# Editing a minibinder against the GINS protein PSF3

The target is PSF3 from Parasitengona, a subunit of the GINS DNA replication complex.

Target sequence: MDSQSSSSSARLPRDYTSLNSLSALSKRVTVRFIRTVQHLGFIDAASDSEDIAAGTQLELPLWLANKLLEEQLVTIDLPKGFNEQYRDILEADASVVDLHKLGPDFYKFGGELSKSNIPESEEIAKTMVETFHQRIHKIMDYSLNASGDTPFEMAAFQNTLDNVELELFEEGKKCSKELKKWENRTLGKICANDKVVGLKKRKLAELELKEPSNNSHN

The site is a largely helical surface bordered by a loop near the N-terminus. The starting 89-residue minibinder meets it mainly through helices 1 and 2.

Starting sequence: DEDDESDIDFDLLLVLVLEFIKKYPDSPYSPFLALVFSRLVLKRVKENDFEDPETKERLKELKKLFKERFEDEDDDEFLEFLKELKKVI

Here is the predicted structure of the unmutated complex.
Amino acid sequence: MDSQSSSSSARLPRDYTSLNSLSALSKRVTVRFIRTVQHLGFIDAASDSEDIAAGTQLELPLWLANKLLEEQLVTIDLPKGFNEQYRDILEADASVVDLHKLGPDFYKFGGELSKSNIPESEEIAKTMVETFHQRIHKIMDYSLNASGDTPFEMAAFQNTLDNVELELFEEGKKCSKELKKWENRTLGKICANDKVVGLKKRKLAELELKEPSNNSHN
Amino acid sequence: DEDDESDIDFDLLLVLVLEFIKKYPDSPYSPFLALVFSRLVLKRVKENDFEDPETKERLKELKKLFKERFEDEDDDEFLEFLKELKKVI
């Protein structure tokens, strides 16, 4: 009777607002008013009208847009990276998309959008999880091989990353560099991904075995 | 003087990595990702008191998942990770 723990794993954080979430809620979104709203004309700096007319588009902080969504006064025009066209592009092959160009805070902003009272919220959450999953293999592979001889290719790849992905990438580079330094202490410089792959296989084998394993085959 | 962008992304990163390890336990990159992410977790654990209950529950889930993945593990780095994580959650 323990089906509940596996079914909850697909969801982004819902309820607790951290200081990090507050900064994301200050990011601006385009809203469209679906009805005329009296006495709020001061929100539209480009208008002298006392009211906001139906059909008016404004860029508002997400926290304010969310309040207006709760009152059913607006719809949100999704940013490029989150509209249906881009969700389809990401679903097809997220690994070739330049997320940094779409927005360096793609996952953070998408996470807040997925909490908003909009019809696309569940599809956005799904797209973000799947996008991360499609891209993470390449991120880890490049970070493991960061001490290689391809600084231009590495910089080009790094420039496509969202901030969350970049943090993983940078720590992976640091970890890989420390692993390589350990190997080089004993025998001098070893130029090959084979040693780093061997370390990965040893750690994987240790994960799968219950007894200590001696790689020298006693 | 801008705020610490890495702190902003930690809760989201925790969710994304946790979901990946659960969904792809046989990925050849999961052990390396687990190692890399454990280093990021320890860095955050030492810098912050986690007050968000949802984040604490996800950290407990991560600890459980990593422990199950490393049953009978003698790796000192990983045992230190589990010890430090237990102090926070």

All structures and binding effects are computed predictions, with no experimental measurement behind them. Each design is made from and compared with the best so far, called the template. Edits always refer to the binder, and residues numbered above 89 always belong to the target.

## 1. L16S, E54A, D75P

Binder L16 packs against target Y107, V129 and F132, E54 lies near the like-charged target D15, and D75 grazes K203. The edits are predicted to destabilize the complex greatly, leaving no reliable pose. Serine probably cannot fill the leucine's hydrophobic site, though the other edits may contribute.

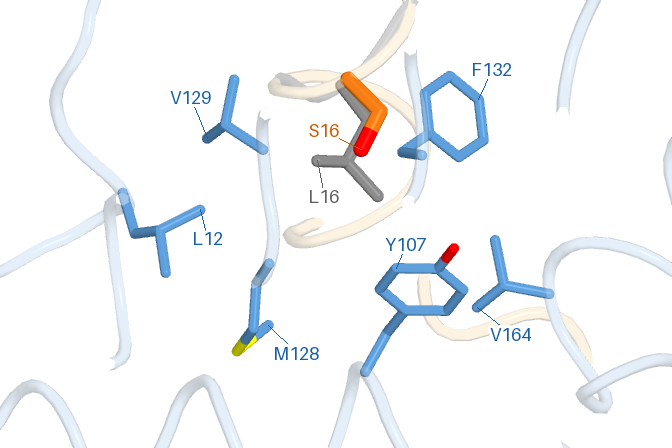
L16S laid onto the earlier pose near target Y107, V129 and F132, with the old side chain gray, the new one orange and target residues blue. The close-ups each come from a single predicted structure, whose polar contacts are dashed; the text follows the consensus of the predictions, so the two can differ.

## 2. S6I, D52N, P53E

None of the replaced residues holds a steady target contact. Predicted stability is essentially unchanged, and the template stays. In a shifted pose, I6 packs on target N163 and L166 while binder R39 loses its salt bridge to E178, so gain and loss may cancel.

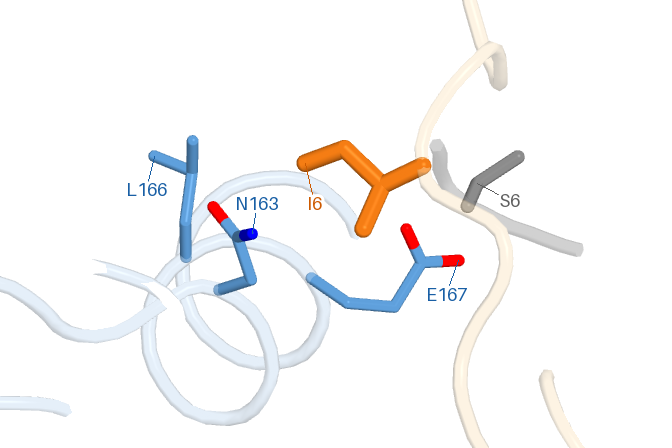
S6I beside target N163, L166 and E167.

## 3. L13A, S27W

Binder L13 rests on target F132, V164 and L168, and S27 hydrogen-bonds to H137. A large destabilization is predicted, with the binder's placement uncertain. Alanine likely leaves a hydrophobic gap, while tryptophan replaces a small hydroxyl group with a bulky ring.

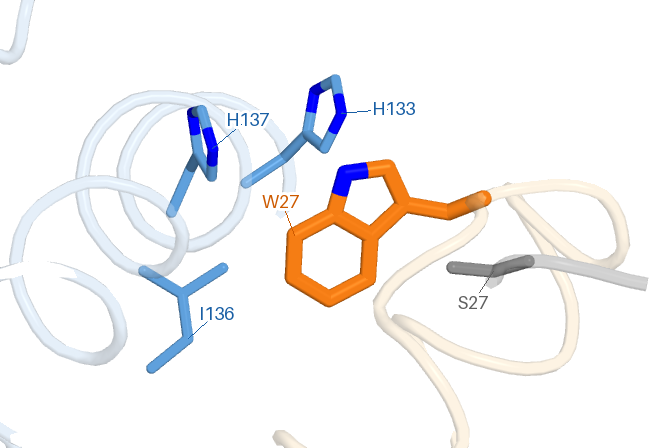
S27W near target H133, I136 and H137.

## 4. K22S, F32V

Binder K22 has no lasting contact, whereas F32 lies against target M140, L144, G172 and C175. This pair is predicted to destabilize the complex, and no dependable pose emerges. Short, branched valine may lack the ring's reach.

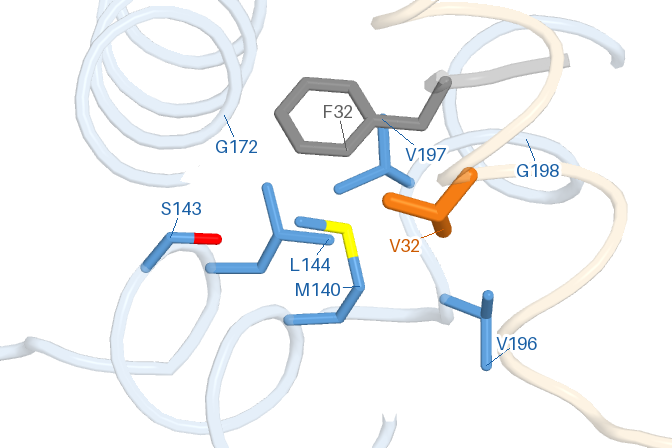
F32V near target M140, L144 and G172.

## 5. D74H

D74 sits in a binder loop without steady target contact. The edit is predicted to stabilize the complex, and this design becomes the template. The pose shifts, but H74 finds no regular partner either, so contacts do not explain the gain.

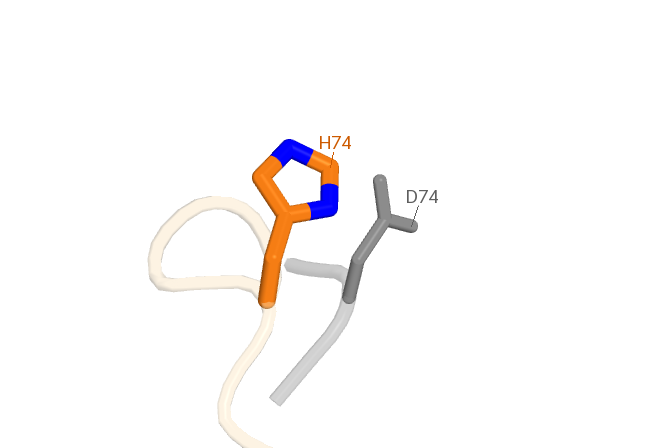
D74H, with the old binder laid onto the new pose and no target residue close enough to draw.

## 6. F20W, F32Y, V36S

Binder F20 packs on target H133 and I136, with a backbone hydrogen bond to H133. F32 covers M140 and its neighbors, and V36 touches E171, G172 and C175. Together the edits are predicted to destabilize the complex severely, and the pose is unresolved. Larger rings may crowd the interface while serine removes nonpolar packing.

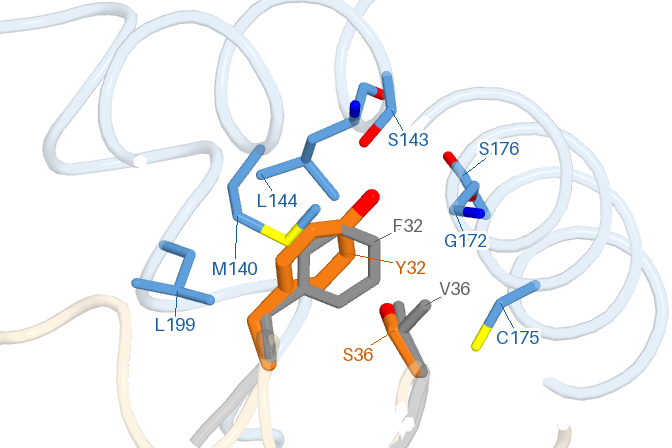
F32Y and V36S laid onto the earlier pose near target M140, G172 and C175.

## 7. L13S, F20L, R39Y

Binder L13 and F20 pack around target F132 and I136, respectively, while R39 touches C175 and forms salt bridges with E171 and E178. The prediction is a much less stable complex with no credible pose. Reduced packing and the lost positive charge could both be responsible.

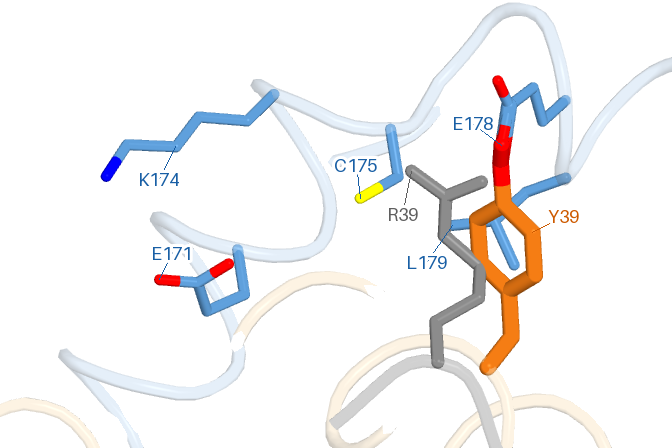
R39Y near target E171, C175 and E178.

## 8. F32H, L33S

These helix 2 neighbors both contact target M140, with F32 also reaching L144 and L33 reaching I136. Changing both is predicted to destabilize the complex sharply, and the binder cannot be placed reliably. Serine plausibly strips hydrophobic cover from I136 and M140, although the design does not separate the edits.

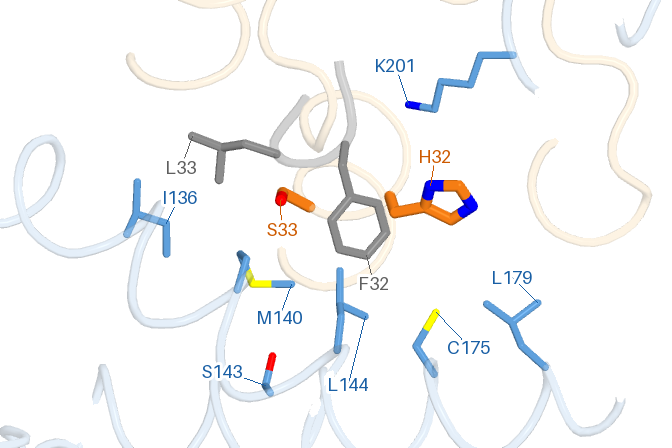
F32H and L33S near target I136, M140 and L144.

## 9. S6R, L13Y, R39L

Binder S6 has no steady partner, L13 sits on target F132, V164 and L168, and R39 pairs with E171 and E178. Predicted stability falls steeply, with no trustworthy pose. Tyrosine may fit the leucine's site poorly, and L39 cannot form salt bridges.

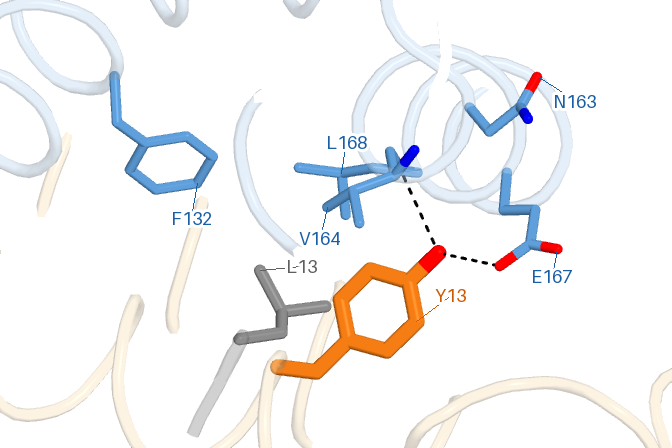
L13Y near target F132, V164 and L168.

## 10. Y29F, F32T, F78L

Binder Y29 packs on target H137, M140 and D141 and hydrogen-bonds to D141. F32 also meets M140, while F78 has no regular target contact. The combination is predicted to destabilize the complex greatly and yields no clear pose. Losing the tyrosine hydroxyl and the ring at 32 probably weakens this end of helix 2.

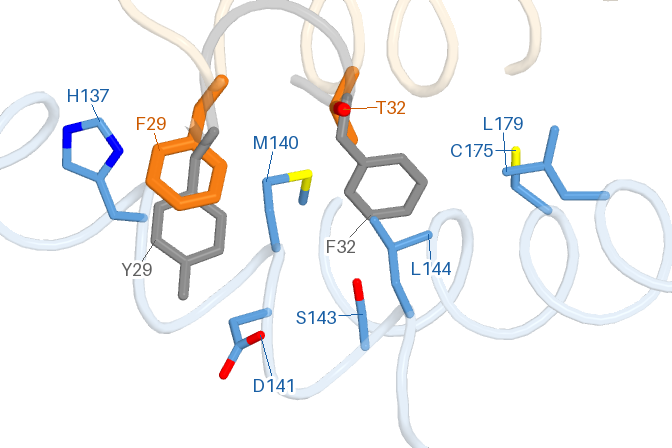
F32T and Y29F near target H137, M140, D141 and L144.

## 11. R39N

Binder R39 packs on target E171 and C175 and forms salt bridges to E171 and E178. On its own, the edit is predicted to destabilize the complex. The pose shifts, and N39 retains only packing on E171. This acidic patch appears to favor a long, positive side chain.

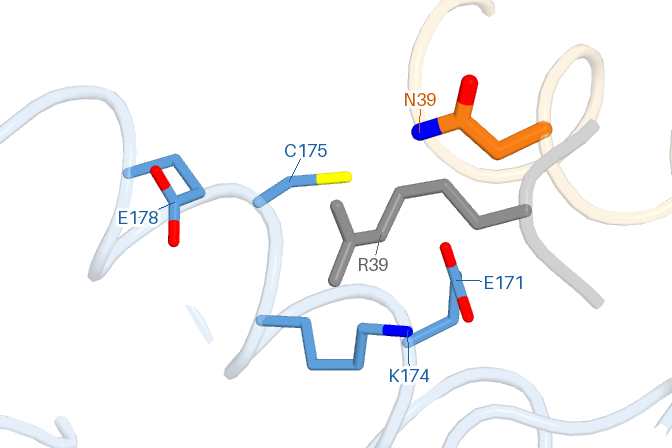
R39N near target E171, C175 and E178.

## 12. I8A, E19S, F32H

Binder I8 has no consistent contact, E19 brushes target H133, and F32 packs on M140, L144, G172 and C175. These edits are predicted to stabilize the complex, and all carry forward into the template.

In the shifted pose, A8 packs on target S21 and S19 hydrogen-bonds to H133. H32 keeps M140 and L144 and adds a hydrogen bond to E206. Binder E5 also gains hydrogen bonds to target S21 and the backbone of target L22. These polar contacts may explain the gain, but no single edit can be credited. Since histidine is tolerated here, L33S becomes the likelier cause of the loss in design 8.

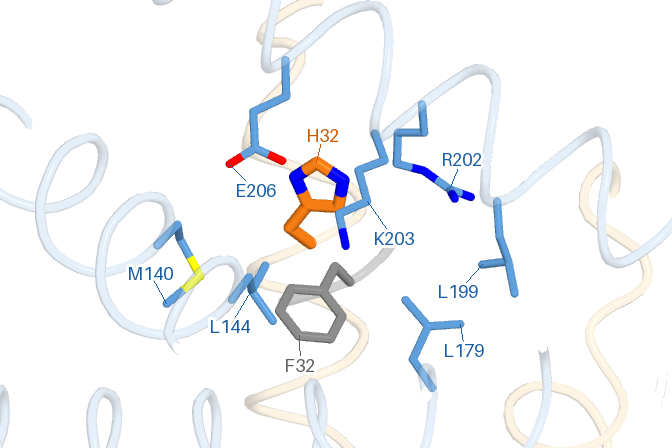
F32H near target M140, L144 and E206.

## 13. F20I, K43A

Binder F20 lies on target H133 and I136, and K43 forms a salt bridge with E171 while sitting near the like-charged K174. A large destabilization is predicted, without a settled pose. Losing the ring and the salt bridge likely outweighs any relief of repulsion.

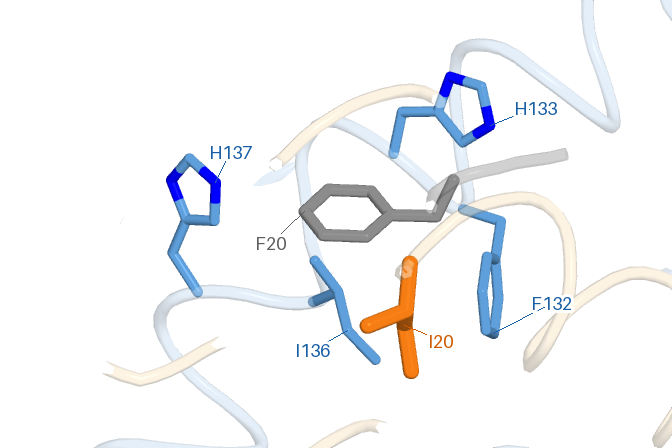
F20I laid onto the earlier pose near target H133 and I136.

## 14. R58Q

Binder R58, in helix 3, only skims target D15, Y16 and T17. The edit is predicted to destabilize the complex. Q58 makes no steady contact, and in the shifted pose binder Y29 loses its hydrogen bond to D141, while E54 no longer lies near target D15. The cost may be indirect, arising from the binder's repositioning.

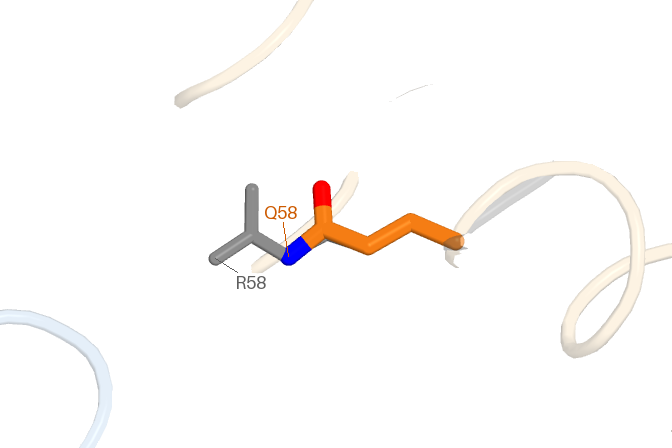
R58Q, with the old binder laid onto the new pose and no target residue within drawing range.

## 15. E5N, L13W, D76Q

Binder E5 hydrogen-bonds to target S21, S23 and the backbone of L22 and S23, and forms a salt bridge with K108. L13 packs on F132 and L168, and D76 pairs with K195. The edits are predicted to destabilize the complex strongly.

N5 and Q76 hold no steady contacts, and W13 leaves F132 to lie on V164, E167 and L168. As the pose shifts, binder L33 loses L168, while H32 gains contacts with S143 and G172. The lost polar network and the bulkier ring probably outweigh these additions.

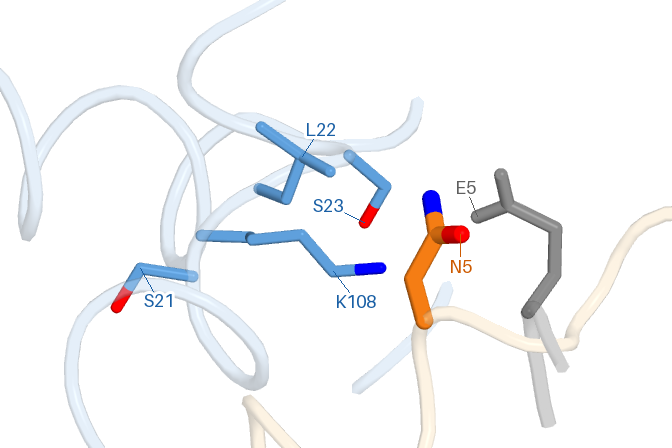
E5N near target S21, L22, S23 and K108.

## 16. D9H, L40I

Binder D9 forms a salt bridge with target K108, and L40 packs on E167, L168 and E171. The pair is predicted to stabilize the complex and joins the template.

H9 trades K108 for packing on V164 and a hydrogen bond to E167, while I40 keeps the leucine's partners. The pose shifts, separating binder L13 from F132 and E54 from the like-charged target D15. Histidine may suit the acidic E167 better than aspartate does, but neither edit is tested alone.

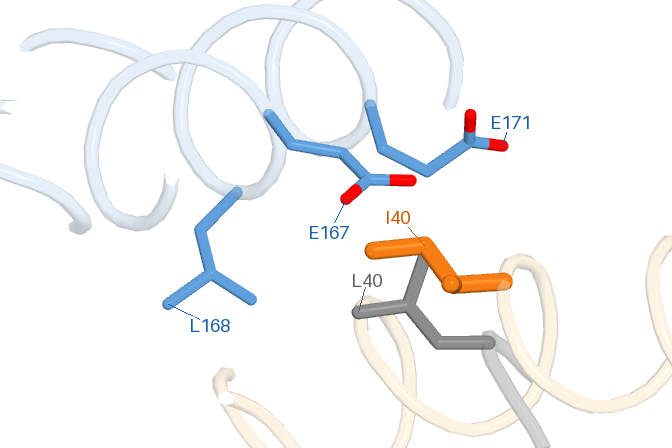
L40I against target E167, L168 and E171.

## 17. F20L

Binder F20 packs on target H133 and I136, and its backbone hydrogen-bonds to H133. This single edit is predicted to destabilize the complex greatly. The binder adopts a different pose, with L20 on L168. Given the tryptophan and isoleucine designs as well, phenylalanine's particular size and flat shape seem to hold the binder in place.

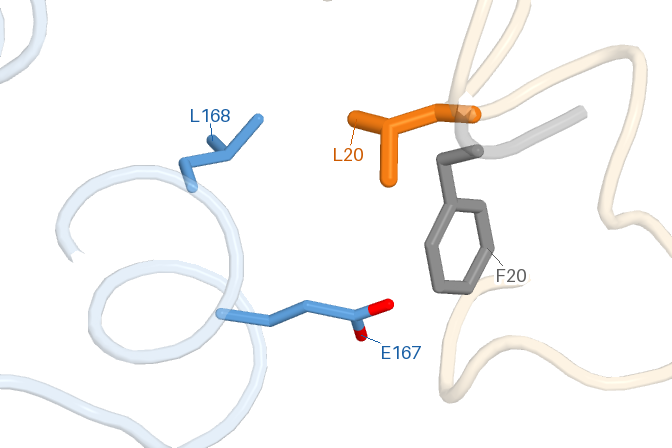
F20L near target E167 and L168, with the old binder laid onto the new pose.

## 18. L33S, R39N, E77A

Binder L33 packs on target I136, M140 and L168, R39 forms a salt bridge with E171, and E77 lies near the like-charged E178. The predicted complex is far less stable and has no well-defined pose. R39N was already unfavorable alone, and losing the leucine's packing likely compounds it.

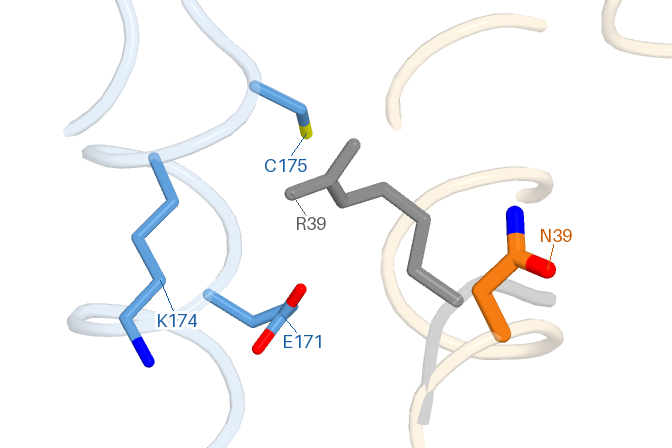
R39N laid onto the earlier pose near target E171, K174 and C175.

## The final design and what the target favors

Design 16 is the best overall, carrying I8A, D9H, E19S, F32H, L40I and D74H. Its modelled interface is confident, and the complex is predicted to be far more stable than at the start.

Final sequence: DEDDESDAHFDLLLVLVLSFIKKYPDSPYSPHLALVFSRIVLKRVKENDFEDPETKERLKELKKLFKERFEDEHDDEFLEFLKELKKVI

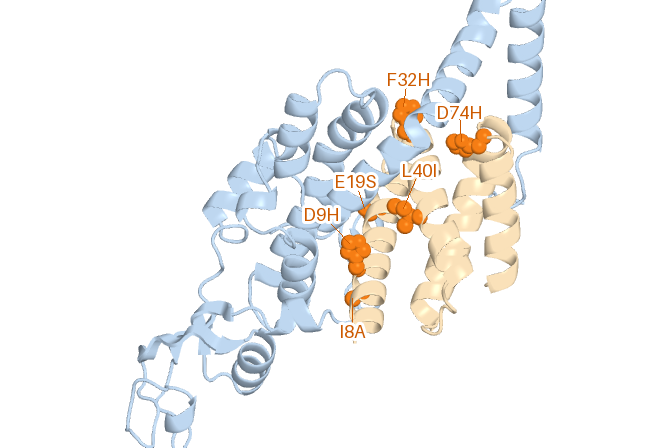
The whole final complex, with the target pale blue, the binder pale orange and side chains that differ from the start as orange spheres.

The predictions favor a hydrophobic center: binder L13 on target V164 and L168, L16 on Y107, V129 and F132, and F20 on H133 and I136. Helix 2 extends it with L33, V36 and I40, spanning I136, M140 and L168. The evidence is most direct for F20, since the others change only in combinations.

Around this center, the predictions favor matched polar groups. Binder E5 engages target S21, S23 and K108, H9 bonds to E167, S19 to H133, and Y29 to D141. H32 combines packing on M140 and L179 with a hydrogen bond, now to E183. Long, positive R39 and K43 complement E171, and R58 is worth keeping beside target Y16.

The predictions disfavor shrinking the central leucines, placing large rings at 13, replacing F20, and removing the charge at 39 or 58.